# Substitutions in a nanobody against a Spodoptera RWD domain-containing protein

The nanobody in this example covers a mostly helical surface on an RWD domain-containing protein from Spodoptera. Alanine, isoleucine and phenylalanine side chains form a nonpolar patch there, accompanied by several glutamates and an arginine.

Target sequence: METDNLTKQDEEIEALSAIYGDDWAMESDKTRSYSIKILEKEYEVVLYVTMPEDYPSQSPPSYEFSAPWMDRKDKSELHQALDEIYLENIGECVVFQWVEKIREVLQTIKPKKRREVNERTKSKSPPTVSSDTSLKCSY

Starting nanobody: QVQLVESGGGLVQAGDSLRLSCAASGRTDSILWMGWFRQAPGKERERVASIITSSGSIDYADSVKGRFTISRDNAKRTLYLQMNTLKPEDTAVYYCAAVLRGLRAYWGQGTQVTVSS

This is the structural model for those sequences.
């Protein structure tokens, strides 16, 4: 059971590396942490995942994504969509489906140029996920 | 599980066209992604073209854009790679690959394409 998890993780890593090429990167072999750069139109999201020993049999990967241009509502909806994918696929590897869901969302997002372009407002709320911890995103 | 069988490789002249086929059998309902890779002698395997089955999204390597076309016949469970305006640098073993739900990857045995100048 647990031994099967590492085999499934290794197969997923091989598949993701083959599918996403240079957009896939190992962040840490020690922690089994990876990133995938997802670019559609002019929008970029970087998905970060860490694969715990009980993935996929008993838990999802830990994940974060970086999308500083994305507003808080869209980030919250994306978090919900990724979590729902795991809940619909408990026991299965899900990172590919997560990446493709992000790609789908990026294809349908309408530009919101009128208020955050060039005016002022880069400051505040920061590109972080919808959480009360302002240092949630890692670099 | 899925089996993938490539066909259509061969020896051609620069400028010629060739069409590769990849027949999929088994649990093809579970395929999430299919693609073509190639590996030339002494080089690393590279992705040539791919398609996401749910969205139909297609991606090509820059070196083949405008010359190669990937397509899929869902009824026959066959993936195609139409290769036009072939160049000697396209010489490689071409592999079909599929990724299924559960994220297991399957590979074909490969088919040789040789383009002479």
């Amino acid at each position: 059971m647990e031994t099967d998890n590492l085999t499934k993780q290794d197969e997923e890593i091989e598949a993701l590396s083959a599918i996403y090429g240079d957009d896939w990167a190992m962040e840490s072999d020690k922690t089994r942490s990876y990133s995938i750069k997802i670019l559609e139109k002019e929008y970029e999201v970087v998905l970060y995942v860490t694969m715990p020993e009980d993935y996929p049999s008993q838990s999802p990967p830990s994940y974060e994504f970086s999308a500083p241009w994305m507003d808080r509502k869209d980030k919250s909806e994306l978090h919900q969509a990724l979590d729902e994918i795991y809940l619909e696929n408990i026991g299965e590897c899900v990172v590919f489906q997560w990446v493709e869901k992000i790609r789908e969302v990026l294809q349908t997002i309408k530009p919101k140029k009128r208020r955050e372009v060039n005016e002022r407002t880069k400051s505040k709320s920061p590109p972080t996920v919808s959480s009360d911890t302002s240092l949630k995103c890692s670099y | 599980q899925v089996q993938l069988v490539e066909s259509g490789g061969g020896l051609v002249q620069a400028g010629d066209s060739l069409r590769l086929s990849c027949a999929a059998s088994g649990r093809t309902d579970s395929i999430l992604w299919m693609g073509w890779f190639r590996q030339a002698p002494g080089k690393e395997r590279e992705r040539v073209a791919s398609i996401i089955t749910s969205s139909g999204s297609i991606d090509y390597a820059d070196s083949v854009k405008g010359r190669f076309t990937i397509s899929r016949d869902n009824a026959k469970r066959t993936l195609y790679l139409q290769m036009n305006t072939l160049k000697p640098e396209d010489t490689a073993v071409y592999y079909c690959a599929a990724v299924l739900r559960g994220l297991r990857a399957y590979w074909g045995q490969g088919t040789q394409v040789t383009v002479s100048s």

Positions are numbered sequentially along each chain, without an antibody numbering scheme. The target's patch comprises A15, A18, I19 and F96. In the starting binder, L32 and W33 of the first binding loop (CDR1) lie against this patch, and I52 of CDR2 meets target E100. In CDR3, V99 and L103 add nonpolar packing, while R104 forms a salt bridge with target E11. From the framework, F37 and W107 rest on target A18, and R47 makes a hydrogen bond to the backbone of target I19.

All structures and effects described here are computed predictions, unconfirmed by experiment. Each mutant is made from the baseline, the best design so far, and compared with it.

## L to G at position 32 and I to Y at position 52

Carrying these two substitutions, the nanobody is predicted to bind far more weakly than the starting baseline. Binder L32 originally touches target F96 and binder I52 touches target E100, but the mutant cannot be placed reliably. Glycine removes a nonpolar side chain and may loosen CDR1, while tyrosine adds bulk to CDR2. Either could be responsible, and neither is kept.

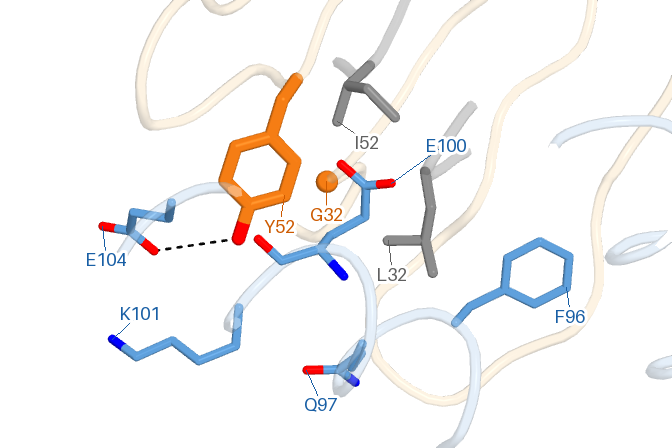
L to G at position 32 and I to Y at position 52 near target F96 and E100, with old side chains gray, new ones orange and target residues blue. Throughout, dashed lines are the polar contacts of just the one model drawn; the description keeps to bonds found in a majority of the models.

## W to L at position 33

For W to L at position 33, the predicted binding verdict is strongly unfavorable. The baseline's tryptophan spans target I19 and F96, whereas leucine leaves no dependable binding pose. Since leucine is also hydrophobic, the size and flat shape of the indole ring probably matter.

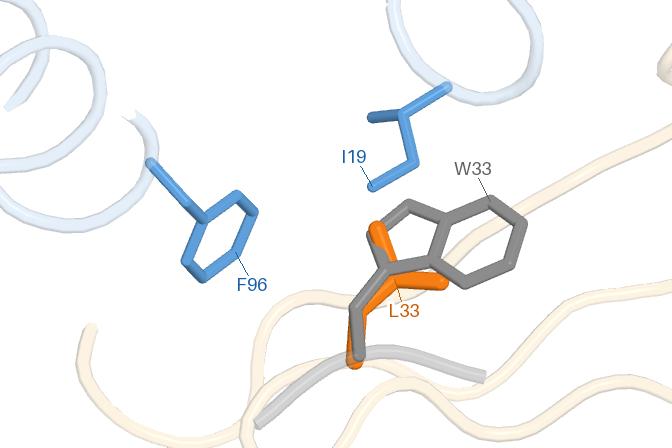
W to L at position 33, beside target I19 and F96.

## V to L at position 99 and R to E at position 101

For the binder carrying this CDR3 pair, modelled association is heavily disfavored relative to the baseline. Binder V99 sits against target A15 and I19, and binder R101 only grazes target N89. The mutant's pose is uncertain. Leucine may crowd the helix, or the charge reversal may suit an acidic target poorly, but the two effects cannot be separated.

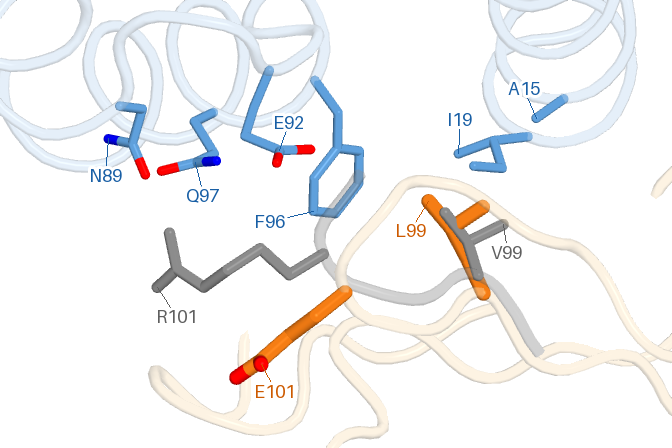
V to L at position 99 and R to E at position 101, with target A15, I19, N89 and E92.

## W to I at position 33 and R to H at position 101

With these substitutions, the mutant is expected to be a much weaker binder than the baseline. No trustworthy pose emerges once binder W33, on target I19 and F96, and the peripheral binder R101 are replaced. Loss of the indole would fit the earlier leucine result, although histidine may contribute. The starting design remains the baseline.

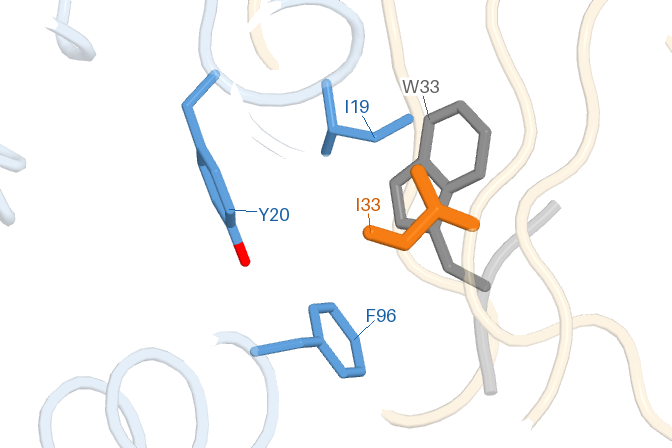
W to I at position 33, with target I19, Y20 and F96.

## I to F at position 52 and S to R at position 57

The computed binding verdict on this CDR2 pair is favorable. Where binder I52 meets the charged target E100, F52 meets target F96, a more natural partner for a nonpolar side chain. Binder S57 scarcely reaches target Q107, whereas R57 lies along target R103. Arginines can stack, although their like charges carry a cost. The gain belongs to the pair, and both substitutions enter the baseline.

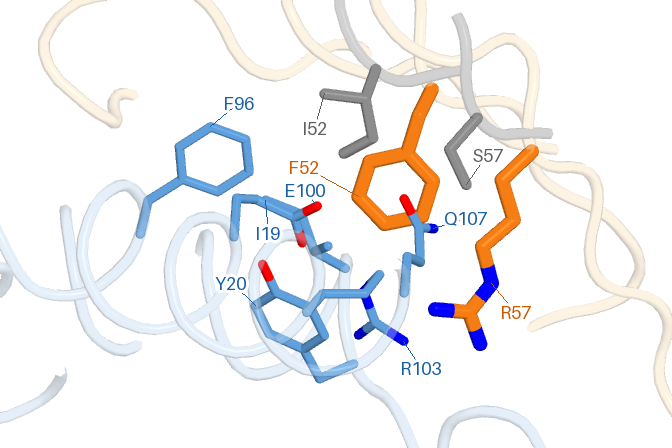
I to F at position 52 and S to R at position 57, with target F96, E100, R103 and Q107.

## F to A at position 52

With alanine at position 52, predicted association is disfavored relative to the new baseline. The ring contact with target F96 gives way to a marginal one with target E100. Elsewhere, binder R104 loses its packing on target E11, binder F37 reaches target I19, and binder D59 pairs with target R103 while approaching the like-charged target E40. These adjustments apparently do not make up for the ring, so F52 stays.

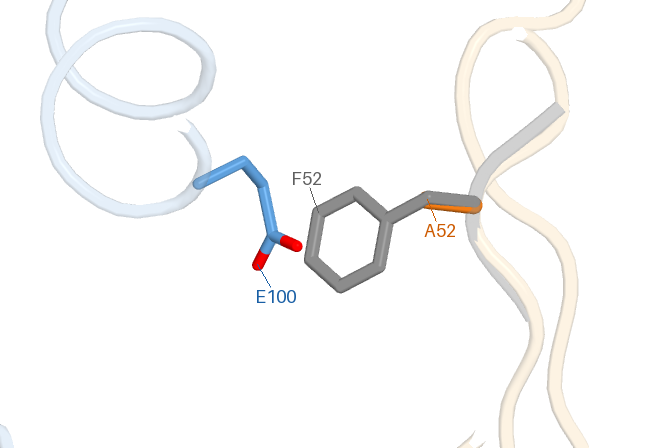
F to A at position 52 near target E100, with the old binder laid onto the new pose.

## V to P at position 99

Carrying proline at position 99, the nanobody is predicted to bind far more weakly than the baseline. Valine rests on target I19 in this baseline, and the mutant has no well-defined placement. Proline restricts the backbone and removes an amide hydrogen, which may distort the base of CDR3.

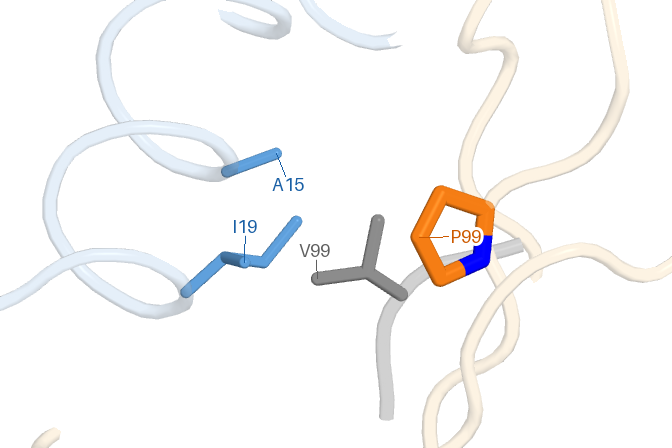
V to P at position 99, beside target A15 and I19.

## R to Y at position 101 and A to T at position 105

For these two CDR3 substitutions, the predicted binding verdict is strongly favorable. Neither arginine nor tyrosine at position 101 holds a steady contact with the target. Binder A105 touches target A15, while T105 touches target E14. The pose shifts, and binder R57 gains a salt bridge with target E100. Part of the benefit may therefore be indirect, and it cannot be assigned to either substitution alone. Both join the baseline.

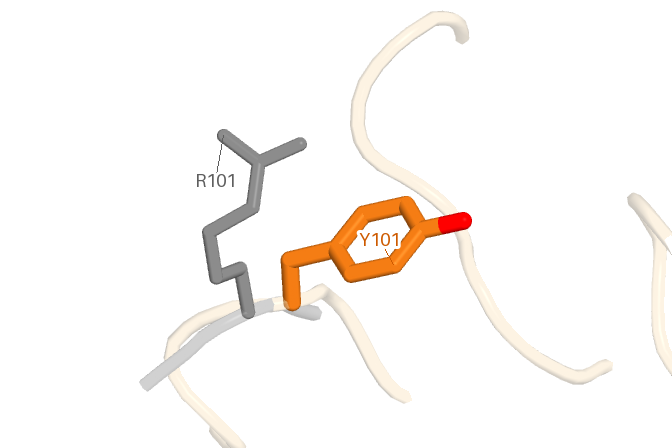
R to Y at position 101, with no target residue close enough to be drawn.

## R to Q at position 57 and T to Y at position 105

For the binder carrying this pair, computed association is greatly disfavored relative to the baseline. Binder Q57 makes a hydrogen bond to target Q107 in place of arginine's contacts with target E100 and R103. Binder Y105 lies on target A15 and I19 instead of E14.

In the shifted pose, binder L103 gains target C93, but binder W33, F52 and V99 lose target A18, I19 and A15, respectively. Both the missing salt bridge and the disturbed packing are plausible causes.

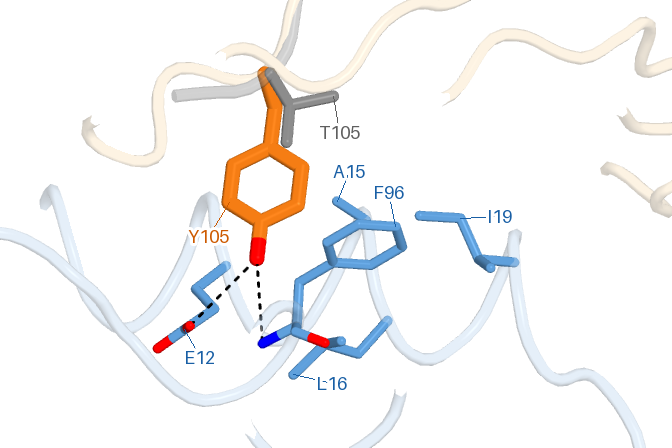
T to Y at position 105 near target A15, I19 and F96, with the old binder laid onto the new pose.

## R to Q at position 57

With this substitution alone, the mutant is again expected to bind far more weakly than the baseline. Glutamine gives up the salt bridge to target E100 and the packing on target R103, and merely brushes target T128. A large loss thus needs no change at position 105, so the effect of tyrosine there remains unresolved.

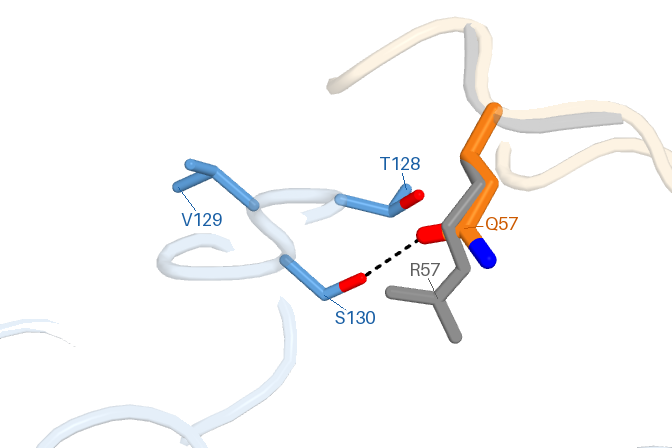
R to Q at position 57 near target T128, V129 and S130, with the old binder laid onto the new pose.

## F to L at position 52

The modelled binding verdict on leucine at position 52 is strongly unfavorable. Phenylalanine now bridges target I19 and F96, while leucine reaches only F96. Together with the alanine mutant, this suggests that the ring covers the patch better than smaller aliphatic groups do.

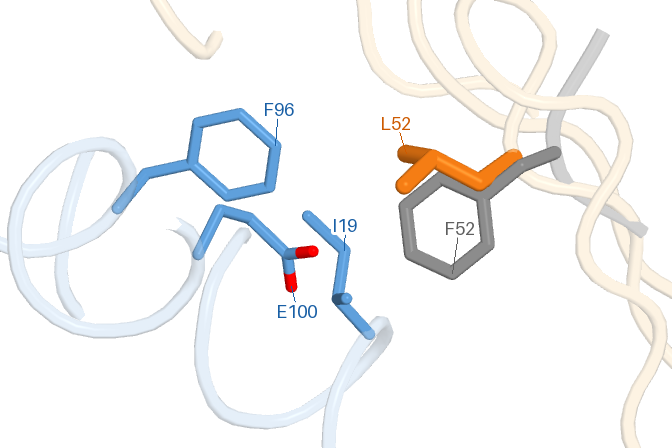
F to L at position 52, with target I19, F96 and E100.

## R to S at position 57

With serine restored at position 57, predicted association is disfavored relative to the baseline. The pose shifts, and the short side chain finds no lasting partner to replace target E100 and R103. Arginine's reach and charge both appear useful.

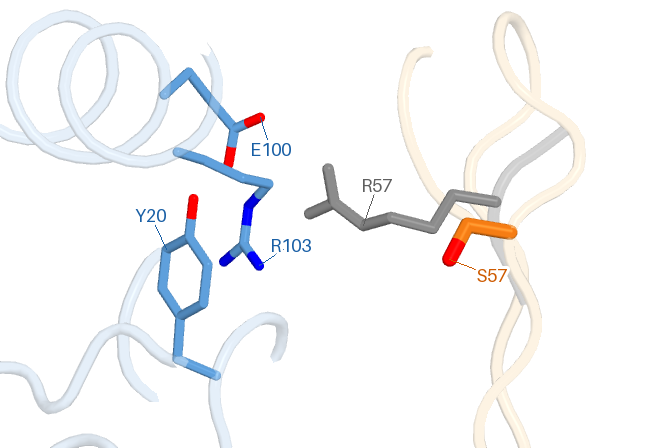
R to S at position 57, with target Y20, E100 and R103.

## R to H at position 104

Carrying histidine at position 104, the nanobody is predicted to bind about as well as the baseline. Arginine both packs against target E11 and forms a salt bridge with it, whereas histidine hardly touches it. This ion pair seems to add little, perhaps because water competes for the charges. The baseline keeps R104.

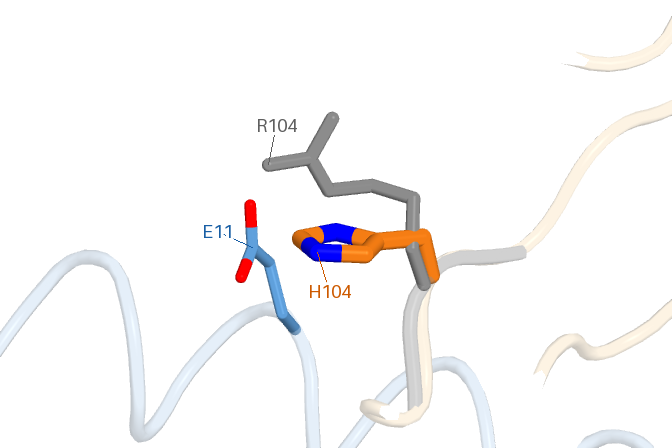
R to H at position 104, beside target E11.

## V to A at position 99

For alanine at position 99, the computed binding verdict is strongly unfavorable. Valine touches target A15 and I19, and alanine retains only I19. As the pose shifts, binder F52 gains contact with target E100, and binder W107 loses its hydrogen bond to target E14. Valine probably fills a closely fitted space that helps seat the nanobody.

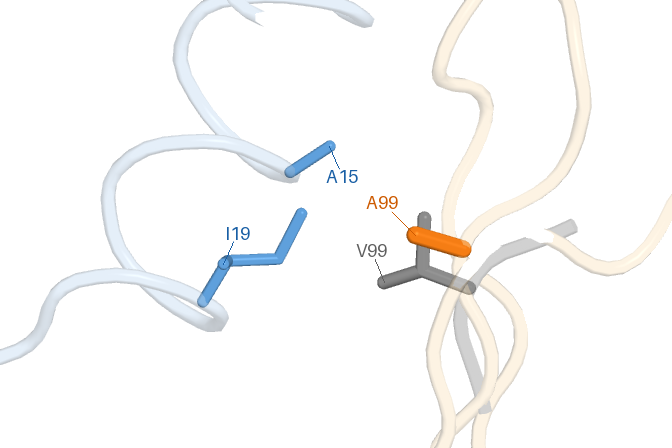
V to A at position 99, beside target A15 and I19.

## R to G at position 57

For the binder carrying glycine at position 57, modelled association is disfavored relative to the baseline. The contacts with target E100 and R103 disappear, and nothing steady replaces them. Glutamine, serine and glycine all share this loss, though the contacts do not explain why glutamine fares worst.

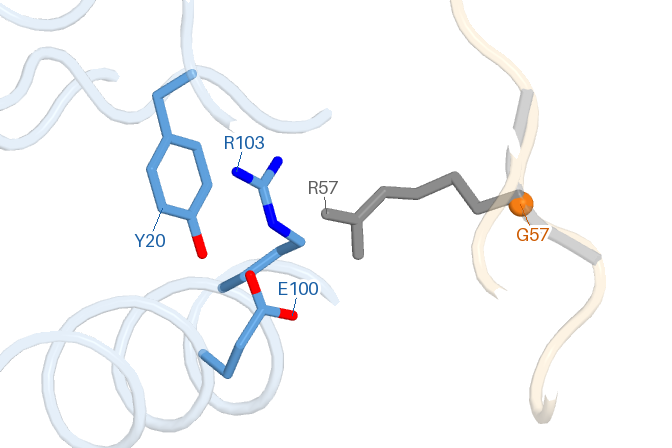
R to G at position 57, with target Y20, E100 and R103.

## G to S at position 102

With serine at position 102, the mutant is expected to be a stronger binder than the baseline. Neither residue makes a persistent contact with the target, so the contacts offer no explanation. Serine may limit the flexibility of CDR3, but this is conjecture. The substitution enters the baseline.

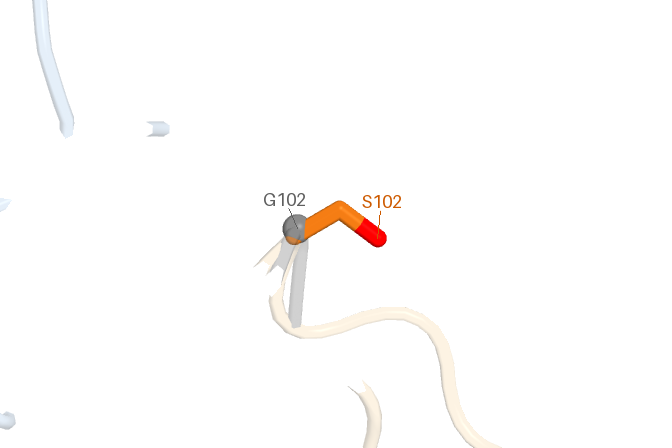
G to S at position 102, with the old binder laid onto the new pose and no target residue near enough to be drawn.

## Y to L at position 101 and L to S at position 103

The predicted binding verdict on this pair is strongly unfavorable. Binder L101 skims target N89 and Q97, where tyrosine has no steady partner. Binder S103 trades leucine's packing on target E12 and A15 for a hydrogen bond to target Q97.

The pose shifts, moving binder V99 from target A15 to F96 and ending the packing of binder R104 and T105 on target E11 and E14. Loss of binder L103 is a plausible cause, though it is not tested alone. Neither substitution is kept.

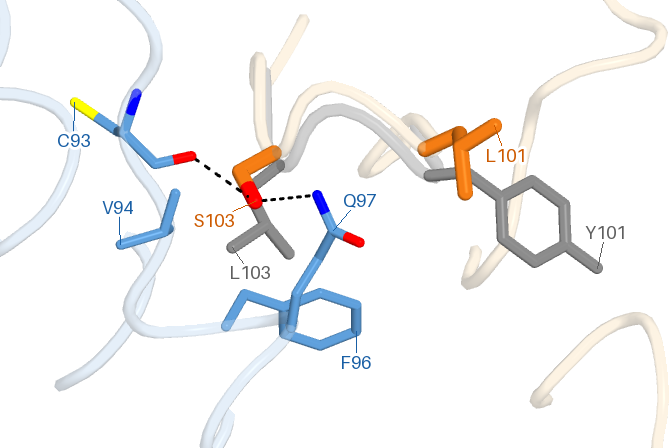
Y to L at position 101 and L to S at position 103 near target C93, F96 and Q97, with the old binder laid onto the new pose.

## The resulting design and the target's preferences

The best design carries I to F at position 52, S to R at position 57, R to Y at position 101, G to S at position 102 and A to T at position 105. It is predicted to bind far better than the starting nanobody, and its interface is modelled with confidence.

Final sequence: QVQLVESGGGLVQAGDSLRLSCAASGRTDSILWMGWFRQAPGKERERVASIFTSSGRIDYADSVKGRFTISRDNAKRTLYLQMNTLKPEDTAVYYCAAVLYSLRTYWGQGTQVTVSS

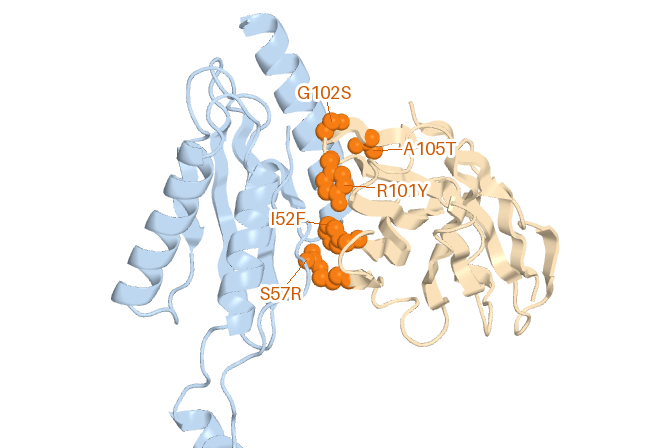
The whole final complex, with the target pale blue, the binder pale orange and side chains that differ from the start shown as orange spheres.

The predictions favor a binder that fits closely over the target's nonpolar patch. This means tryptophan at position 33 against target A18 and I19, phenylalanine at position 52 across target I19 and F96, and a compact valine at position 99 against target A15 and I19. Binder L32 and L103 extend this packing, although the evidence for them comes only from double mutants.

Among the charged contacts, the predictions favor arginine at position 57, which reaches target E100 and R103, while position 104 tolerates histidine. In CDR3 they also favor Y101 with T105 as a pair, and serine over glycine at position 102. They argue against smaller aliphatic replacements for the rings at positions 33 and 52, alanine or proline at position 99, and shorter, uncharged residues at position 57.